# Reading a nanobody interface with a protein adenylyltransferase

The target is a protein adenylyltransferase, or possibly one domain of it. The site considered here combines a largely hydrophobic helix face with neighboring strands and loops that carry many charged residues.

Target sequence: MQLKKIKEILKKHENELREKFGIREIMIFGSTVRGEATEKSDVDILAEFEKDISLLDLVKAELYISRLLGIKVDLIPKEDLREELKDRILREAVPI

Starting nanobody (VHH): EVQLVESGGGLVQAGGSLRLFCAASGFTVSNYDIAWLRQAPGKRREWVAIIDSSGELLYAKSVKDRFTISRDNAKNTVSLQMNSLKPEDTAIYFCAKGRNHAHFGGLSWGQGTQVTVSS

All structures and outcomes described here come from computer models of the interface, not from measurements. Numbering is sequential along each chain and follows no antibody scheme.

At the start, the binder's CDR1, CDR2 and framework Trp47 meet the target helix spanning Leu55 to Leu63. Framework Arg44 forms salt bridges with target Asp44 and Asp74, while CDR3 reaches target Glu79 and Asp80. Each design is made from, and compared with, the best one so far, called the template.

## D33T+A35W

Together, D33T in CDR1 and the nearby A35W are expected to hurt greatly. Binder Asp33 lies against target Leu55 and hydrogen-bonds to the backbone of Leu55 and Leu56, while binder Ala35 only grazes Leu55. The mutant cannot be placed reliably on the target. Lost hydrogen bonds, added bulk or both could be responsible, and the starting design remains the template.

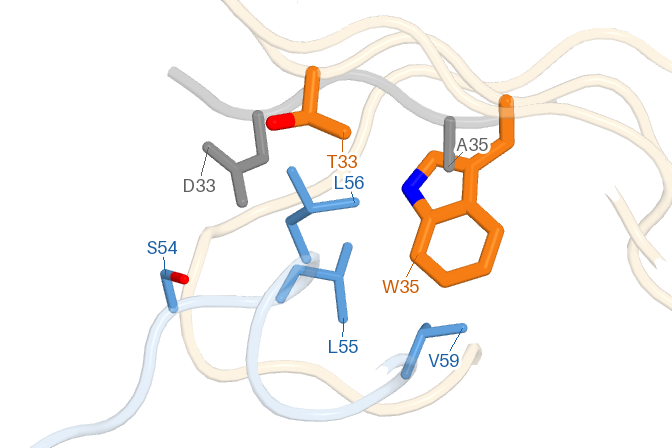
D33T+A35W near target Ser54, Leu55, Leu56 and Val59, with old side chains gray, new ones orange and target residues blue. Here and below, any dashes link polar atoms that lie close in one sampled model; the text goes by what most predictions agree on, which may be fewer bonds.

## A102L

The CDR3 mutation A102L is expected to make little difference. Alanine brushes target Asp52, whereas leucine settles against target Leu55 and Val59 in a shifted pose. Binder Arg99 gains a salt bridge to target Asp52, and binder His103 meets target Ile76. However, binder Phe104 loses its packing against target Leu55 and Leu58 and its backbone hydrogen bond to Asp80. Gains and losses appear to cancel, and the template stays.

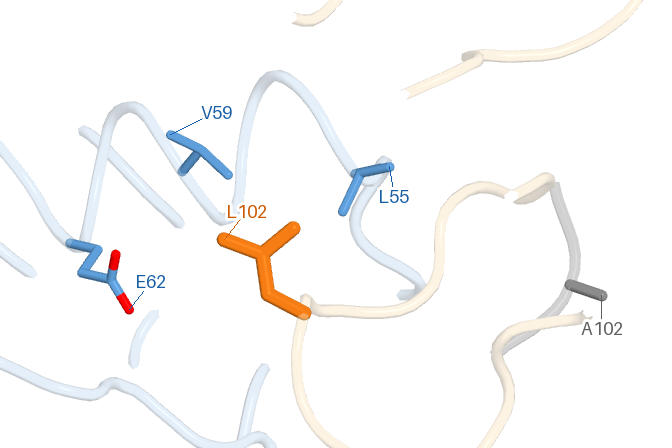
A102L beside target Leu55, Val59 and Glu62, with the old binder overlaid on the new pose.

## G98I

G98I, also in CDR3, is expected to hurt severely. Binder Gly98 has no stable contact with the target, so lost contacts do not explain why the mutant lacks a dependable pose. Perhaps the loop needs glycine's flexibility or has no room for a branched side chain. Glycine stays.

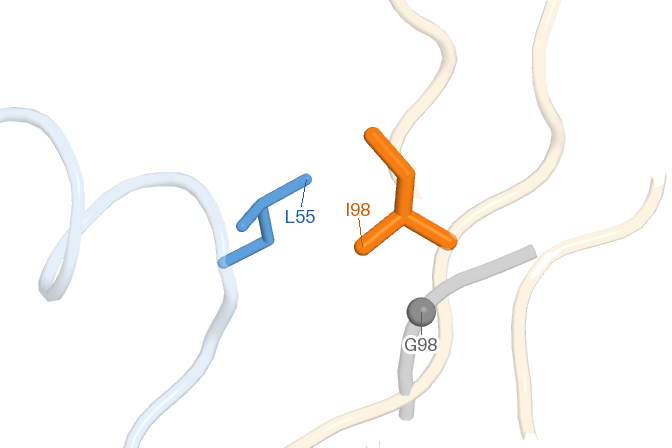
G98I with target Leu55.

## L58F

In CDR2, L58F is expected to hurt and is not kept. Binder Leu58 rests on target Leu56, Val59 and Leu63, but with phenylalanine the binder's placement becomes uncertain. Both side chains are hydrophobic, which suggests that the flat ring has the less suitable shape.

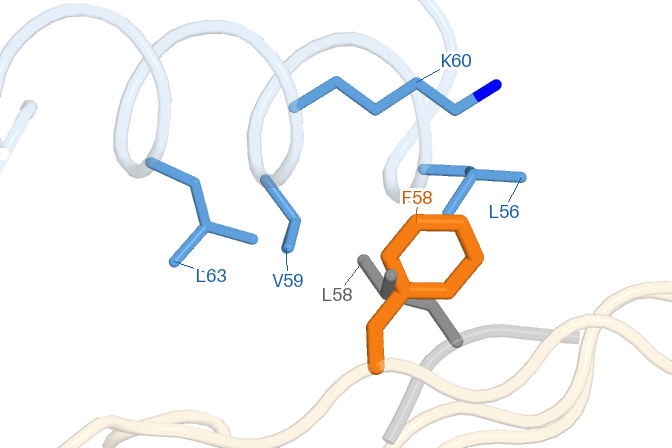
L58F beside target Leu56, Val59, Lys60 and Leu63.

## L58Y

L58Y is likewise expected to hurt. The leucine's contacts along the target helix again give way to an unresolved pose. Adding a hydroxyl does not rescue the ring, so this position seems to prefer a smaller, aliphatic side chain. The template keeps leucine.

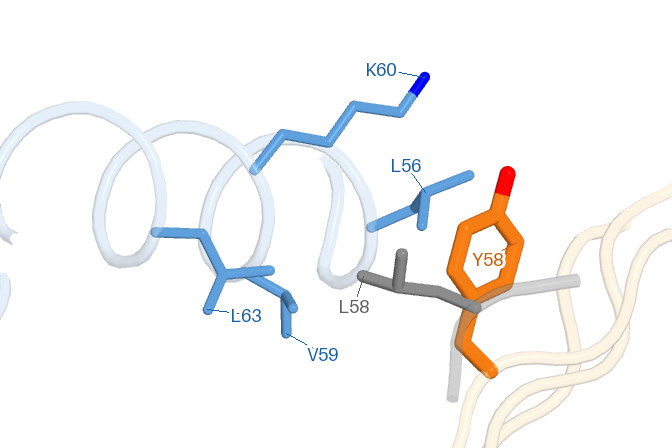
L58Y beside target Leu56, Val59, Lys60 and Leu63.

## H103S+F104Y

The CDR3 pair H103S+F104Y is expected to help, and this design becomes the template. Previously, binder His103 touched target Glu79, and binder Phe104 lay against target Leu55, Leu58 and Asp80. Now the pose shifts, and Ser103 makes a backbone hydrogen bond to target Arg82. Tyr104 nestles among target Phe29, Ile76 and Ile89, hydrogen-bonds to Asp44 and pairs backbone to backbone with Arg82.

Binder Arg99 also engages target Asp52 and Ile53, while binder Gly105 loses its hydrogen bond to target Asp80. Tyrosine plausibly suits a hydrophobic patch with a polar edge, but neither mutation can be credited alone.

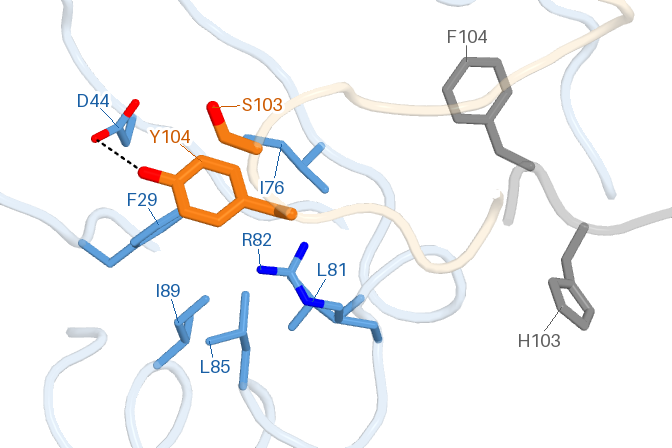
H103S+F104Y near target Phe29, Asp44, Ile76, Arg82 and Ile89, with the old binder overlaid on the new pose.

## D52F

D52F in CDR2 is expected to hurt badly and is dropped. Binder Asp52 leans on target Leu56, and the mutant has no trustworthy pose. A hydrophobic neighbor might seem to invite phenylalanine, but there is probably too little space for the ring.

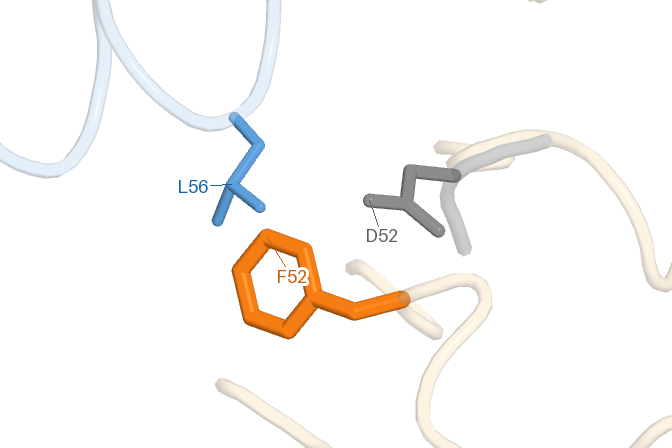
D52F next to target Leu56.

## I50L

Though chemically conservative, I50L in CDR2 is expected to hurt greatly. Binder Ile50 fits against target Leu55, Leu56 and Val59, whereas leucine yields no reliable arrangement of the complex. The two side chains differ in where they branch, so this contact likely depends on exact shape. Isoleucine remains.

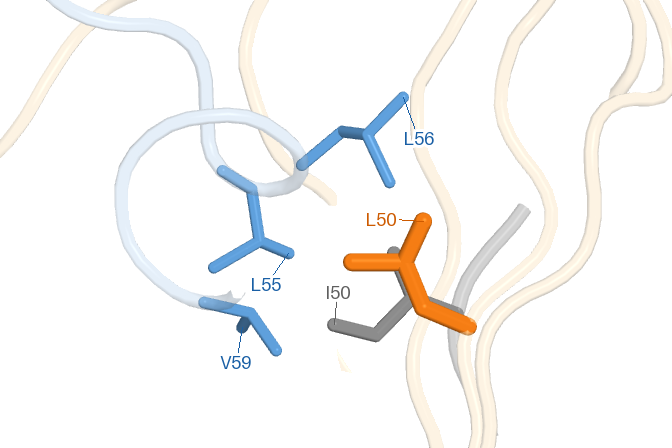
I50L facing target Leu55, Leu56 and Val59.

## G106S

G106S in CDR3 is expected to help and is carried forward. Serine, like the glycine before it, only skims target Asp80 and Arg82. Elsewhere, binder Arg44 gains contact with target Asp42, and binder Tyr104 loses its hydrogen bond to target Asp44. These changes do not clearly explain the gain, although serine may steady the loop.

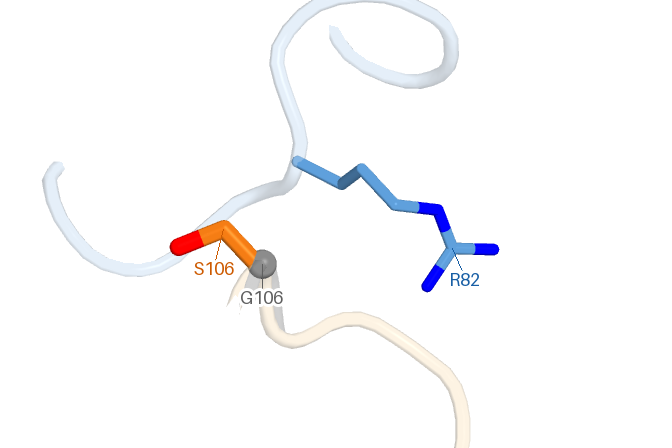
G106S beside target Arg82.

## S103G+Y104D

Combining S103G with Y104D is expected to hurt severely, so the template stands. Binder Ser103 and Tyr104 make backbone hydrogen bonds with target Arg82, and the ring contacts target Phe29, Ile76, Leu81 and Ile89. The mutant finds no convincing pose. Aspartate would bring charge into a hydrophobic patch and glycine could loosen the loop, but their effects cannot be separated.

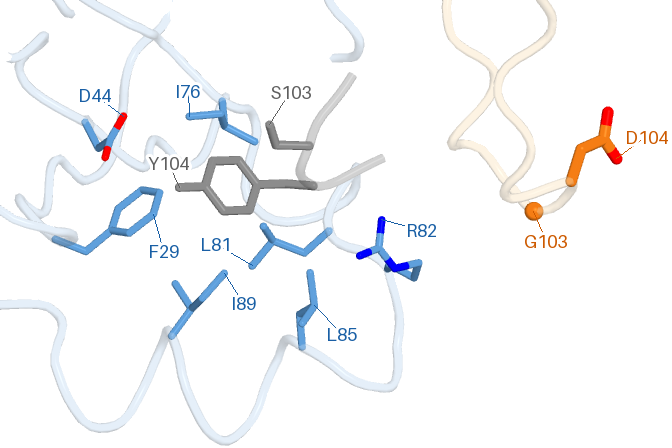
S103G+Y104D overlaid on the earlier design's pose, near target Phe29, Ile76, Leu81, Arg82 and Ile89.

## D33W

Back in CDR1, D33W is expected to hurt a great deal and is not adopted. Binder Asp33 hydrogen-bonds to the backbone of target Leu55 and Leu56, while the tryptophan design has no well-defined placement. Its bulky indole probably crowds the helix and cannot accept hydrogen bonds as a carboxylate does.

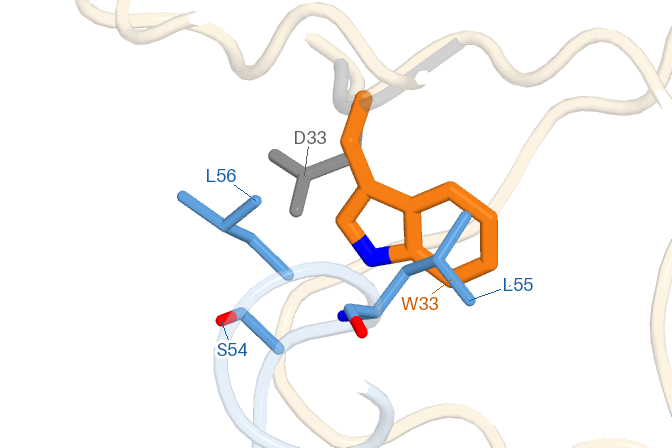
D33W overlaid on the earlier design's pose, near target Ser54, Leu55 and Leu56.

## D52S

The CDR2 mutation D52S is expected to help, giving a new template. Serine touches target Leu56 just as aspartate does, so the contacts alone offer no explanation. A small neutral residue may cost less to bury beside leucine than a charged one, while avoiding phenylalanine's bulk.

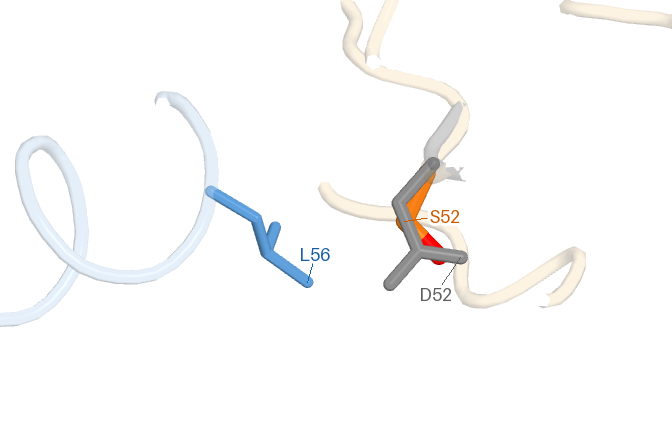
D52S next to target Leu56.

## Y104Q+S106D

In CDR3, Y104Q+S106D is expected to hurt greatly. Binder Tyr104 occupies its hydrophobic patch, and Ser106 now rests on target Arg82, but neither replacement holds a lasting contact. Binder Ile50 also parts from target Leu55, and binder Arg99 from target Ile53. Losing the ring is a plausible cause, though the new charge may contribute. Neither mutation is kept.

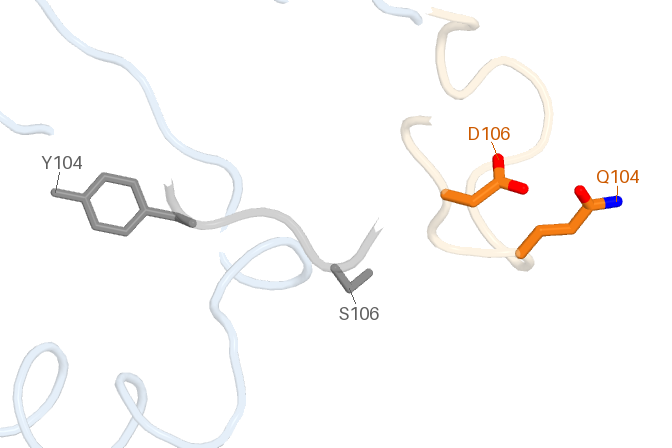
Y104Q+S106D with the old binder overlaid on the new pose and no target residue close enough to draw.

## D33S

D33S is expected to hurt badly, leaving the template unchanged. Serine still touches target Leu55, but the hydrogen bonds to the backbone of Leu55 and Leu56 disappear. Binder Asp33 probably caps exposed amide groups at the start of the helix. That role would also fit the results with tryptophan and with the threonine-containing pair.

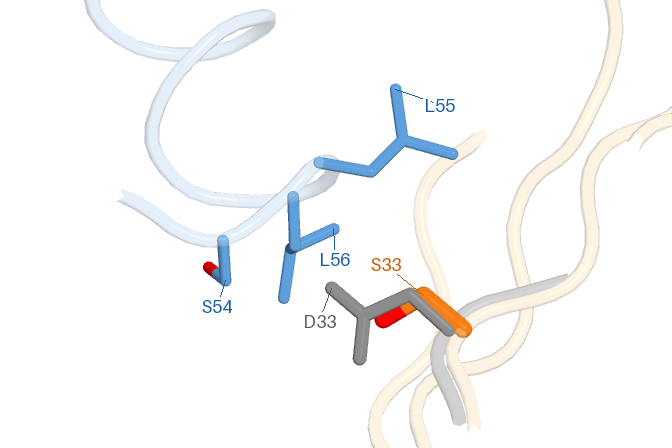
D33S near target Ser54, Leu55 and Leu56.

## G105Y

G105Y in CDR3 is expected to hurt and is set aside. In the template, binder Gly105 makes a backbone hydrogen bond to target Arg82, whereas tyrosine merely grazes Asp80 and Arg82. Binder Trp47 and Leu58 gain contacts with target Glu62 and Leu63, respectively, but binder Arg44, Ile50 and Arg99 lose interactions with target Asp42, Leu56 and Asp80. Glycine may permit a backbone shape that tyrosine disfavors.

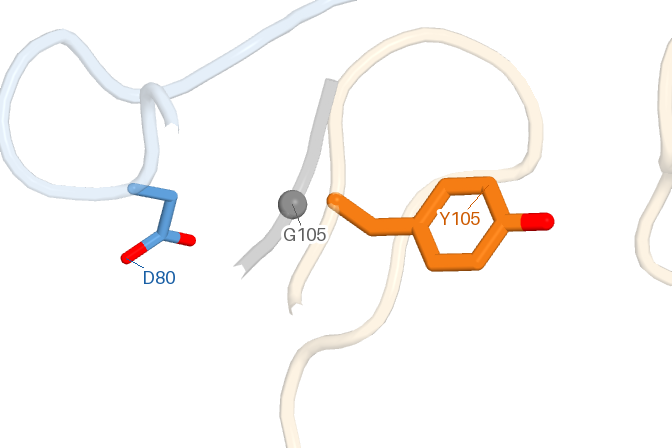
G105Y beside target Asp80.

## H101R+Y104L

The CDR3 combination H101R+Y104L is expected to hurt severely and is not retained. Binder His101 hydrogen-bonds to target Asp74 and lies against Asp74 and Ile76, while arginine only brushes target Asp52. Binder Leu104 leaves the tyrosine's patch and scarcely reaches target Asp80. Binder Ile50 and Arg99 also lose contact with target Leu55. The loop appears to be dislodged, and either mutation could be responsible.

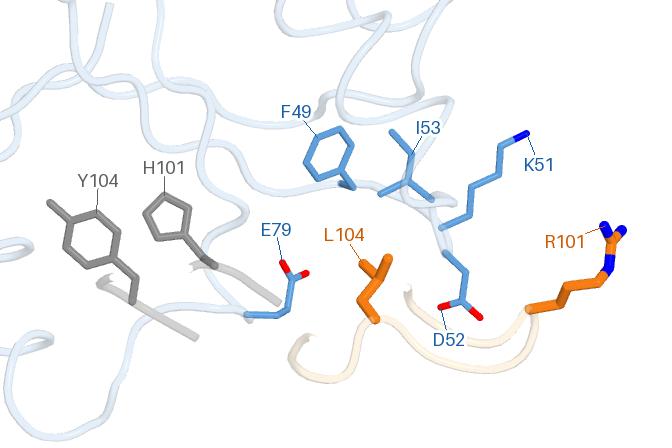
H101R+Y104L near target Phe49, Lys51, Asp52, Ile53 and Glu79, with the old binder overlaid on the new pose.

## The resulting design

The best design carries D52S+H103S+F104Y+G106S. Together these mutations are expected to help greatly relative to the start, and the interface is predicted with confidence.

Final sequence: EVQLVESGGGLVQAGGSLRLFCAASGFTVSNYDIAWLRQAPGKRREWVAIISSSGELLYAKSVKDRFTISRDNAKNTVSLQMNSLKPEDTAIYFCAKGRNHASYGSLSWGQGTQVTVSS

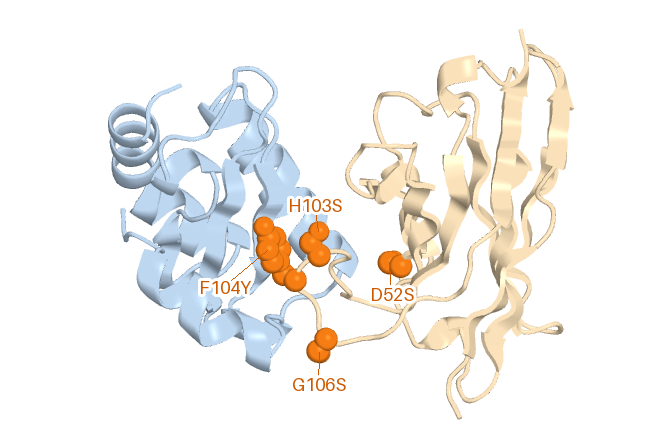
The final complex, with the target pale blue, the binder pale orange and side chains that differ from the start as orange spheres.

## What this target wants

Along the target helix, the predictions favor binder Asp33 for backbone hydrogen bonds, aliphatic Ile50 and Leu58 for close packing alongside Trp47, and a small neutral residue at position 52. Around this core, binder Arg44 and Arg99 pair with acidic target residues, while binder Glu46 and Glu56 pair with target Lys72 and Lys60.

In CDR3, the models favor Tyr104 against target Phe29, Ile76, Leu81 and Ile89, with His101 beside target Asp74, although these positions were changed only in pairs. The binder's small Ser103, Gly105 and Ser106 lie along target Arg82.

The predictions argue against replacing binder Asp33, altering the branching of Ile50, giving up the ring at 104, or adding bulk at binder positions 52, 58, 98 and 105.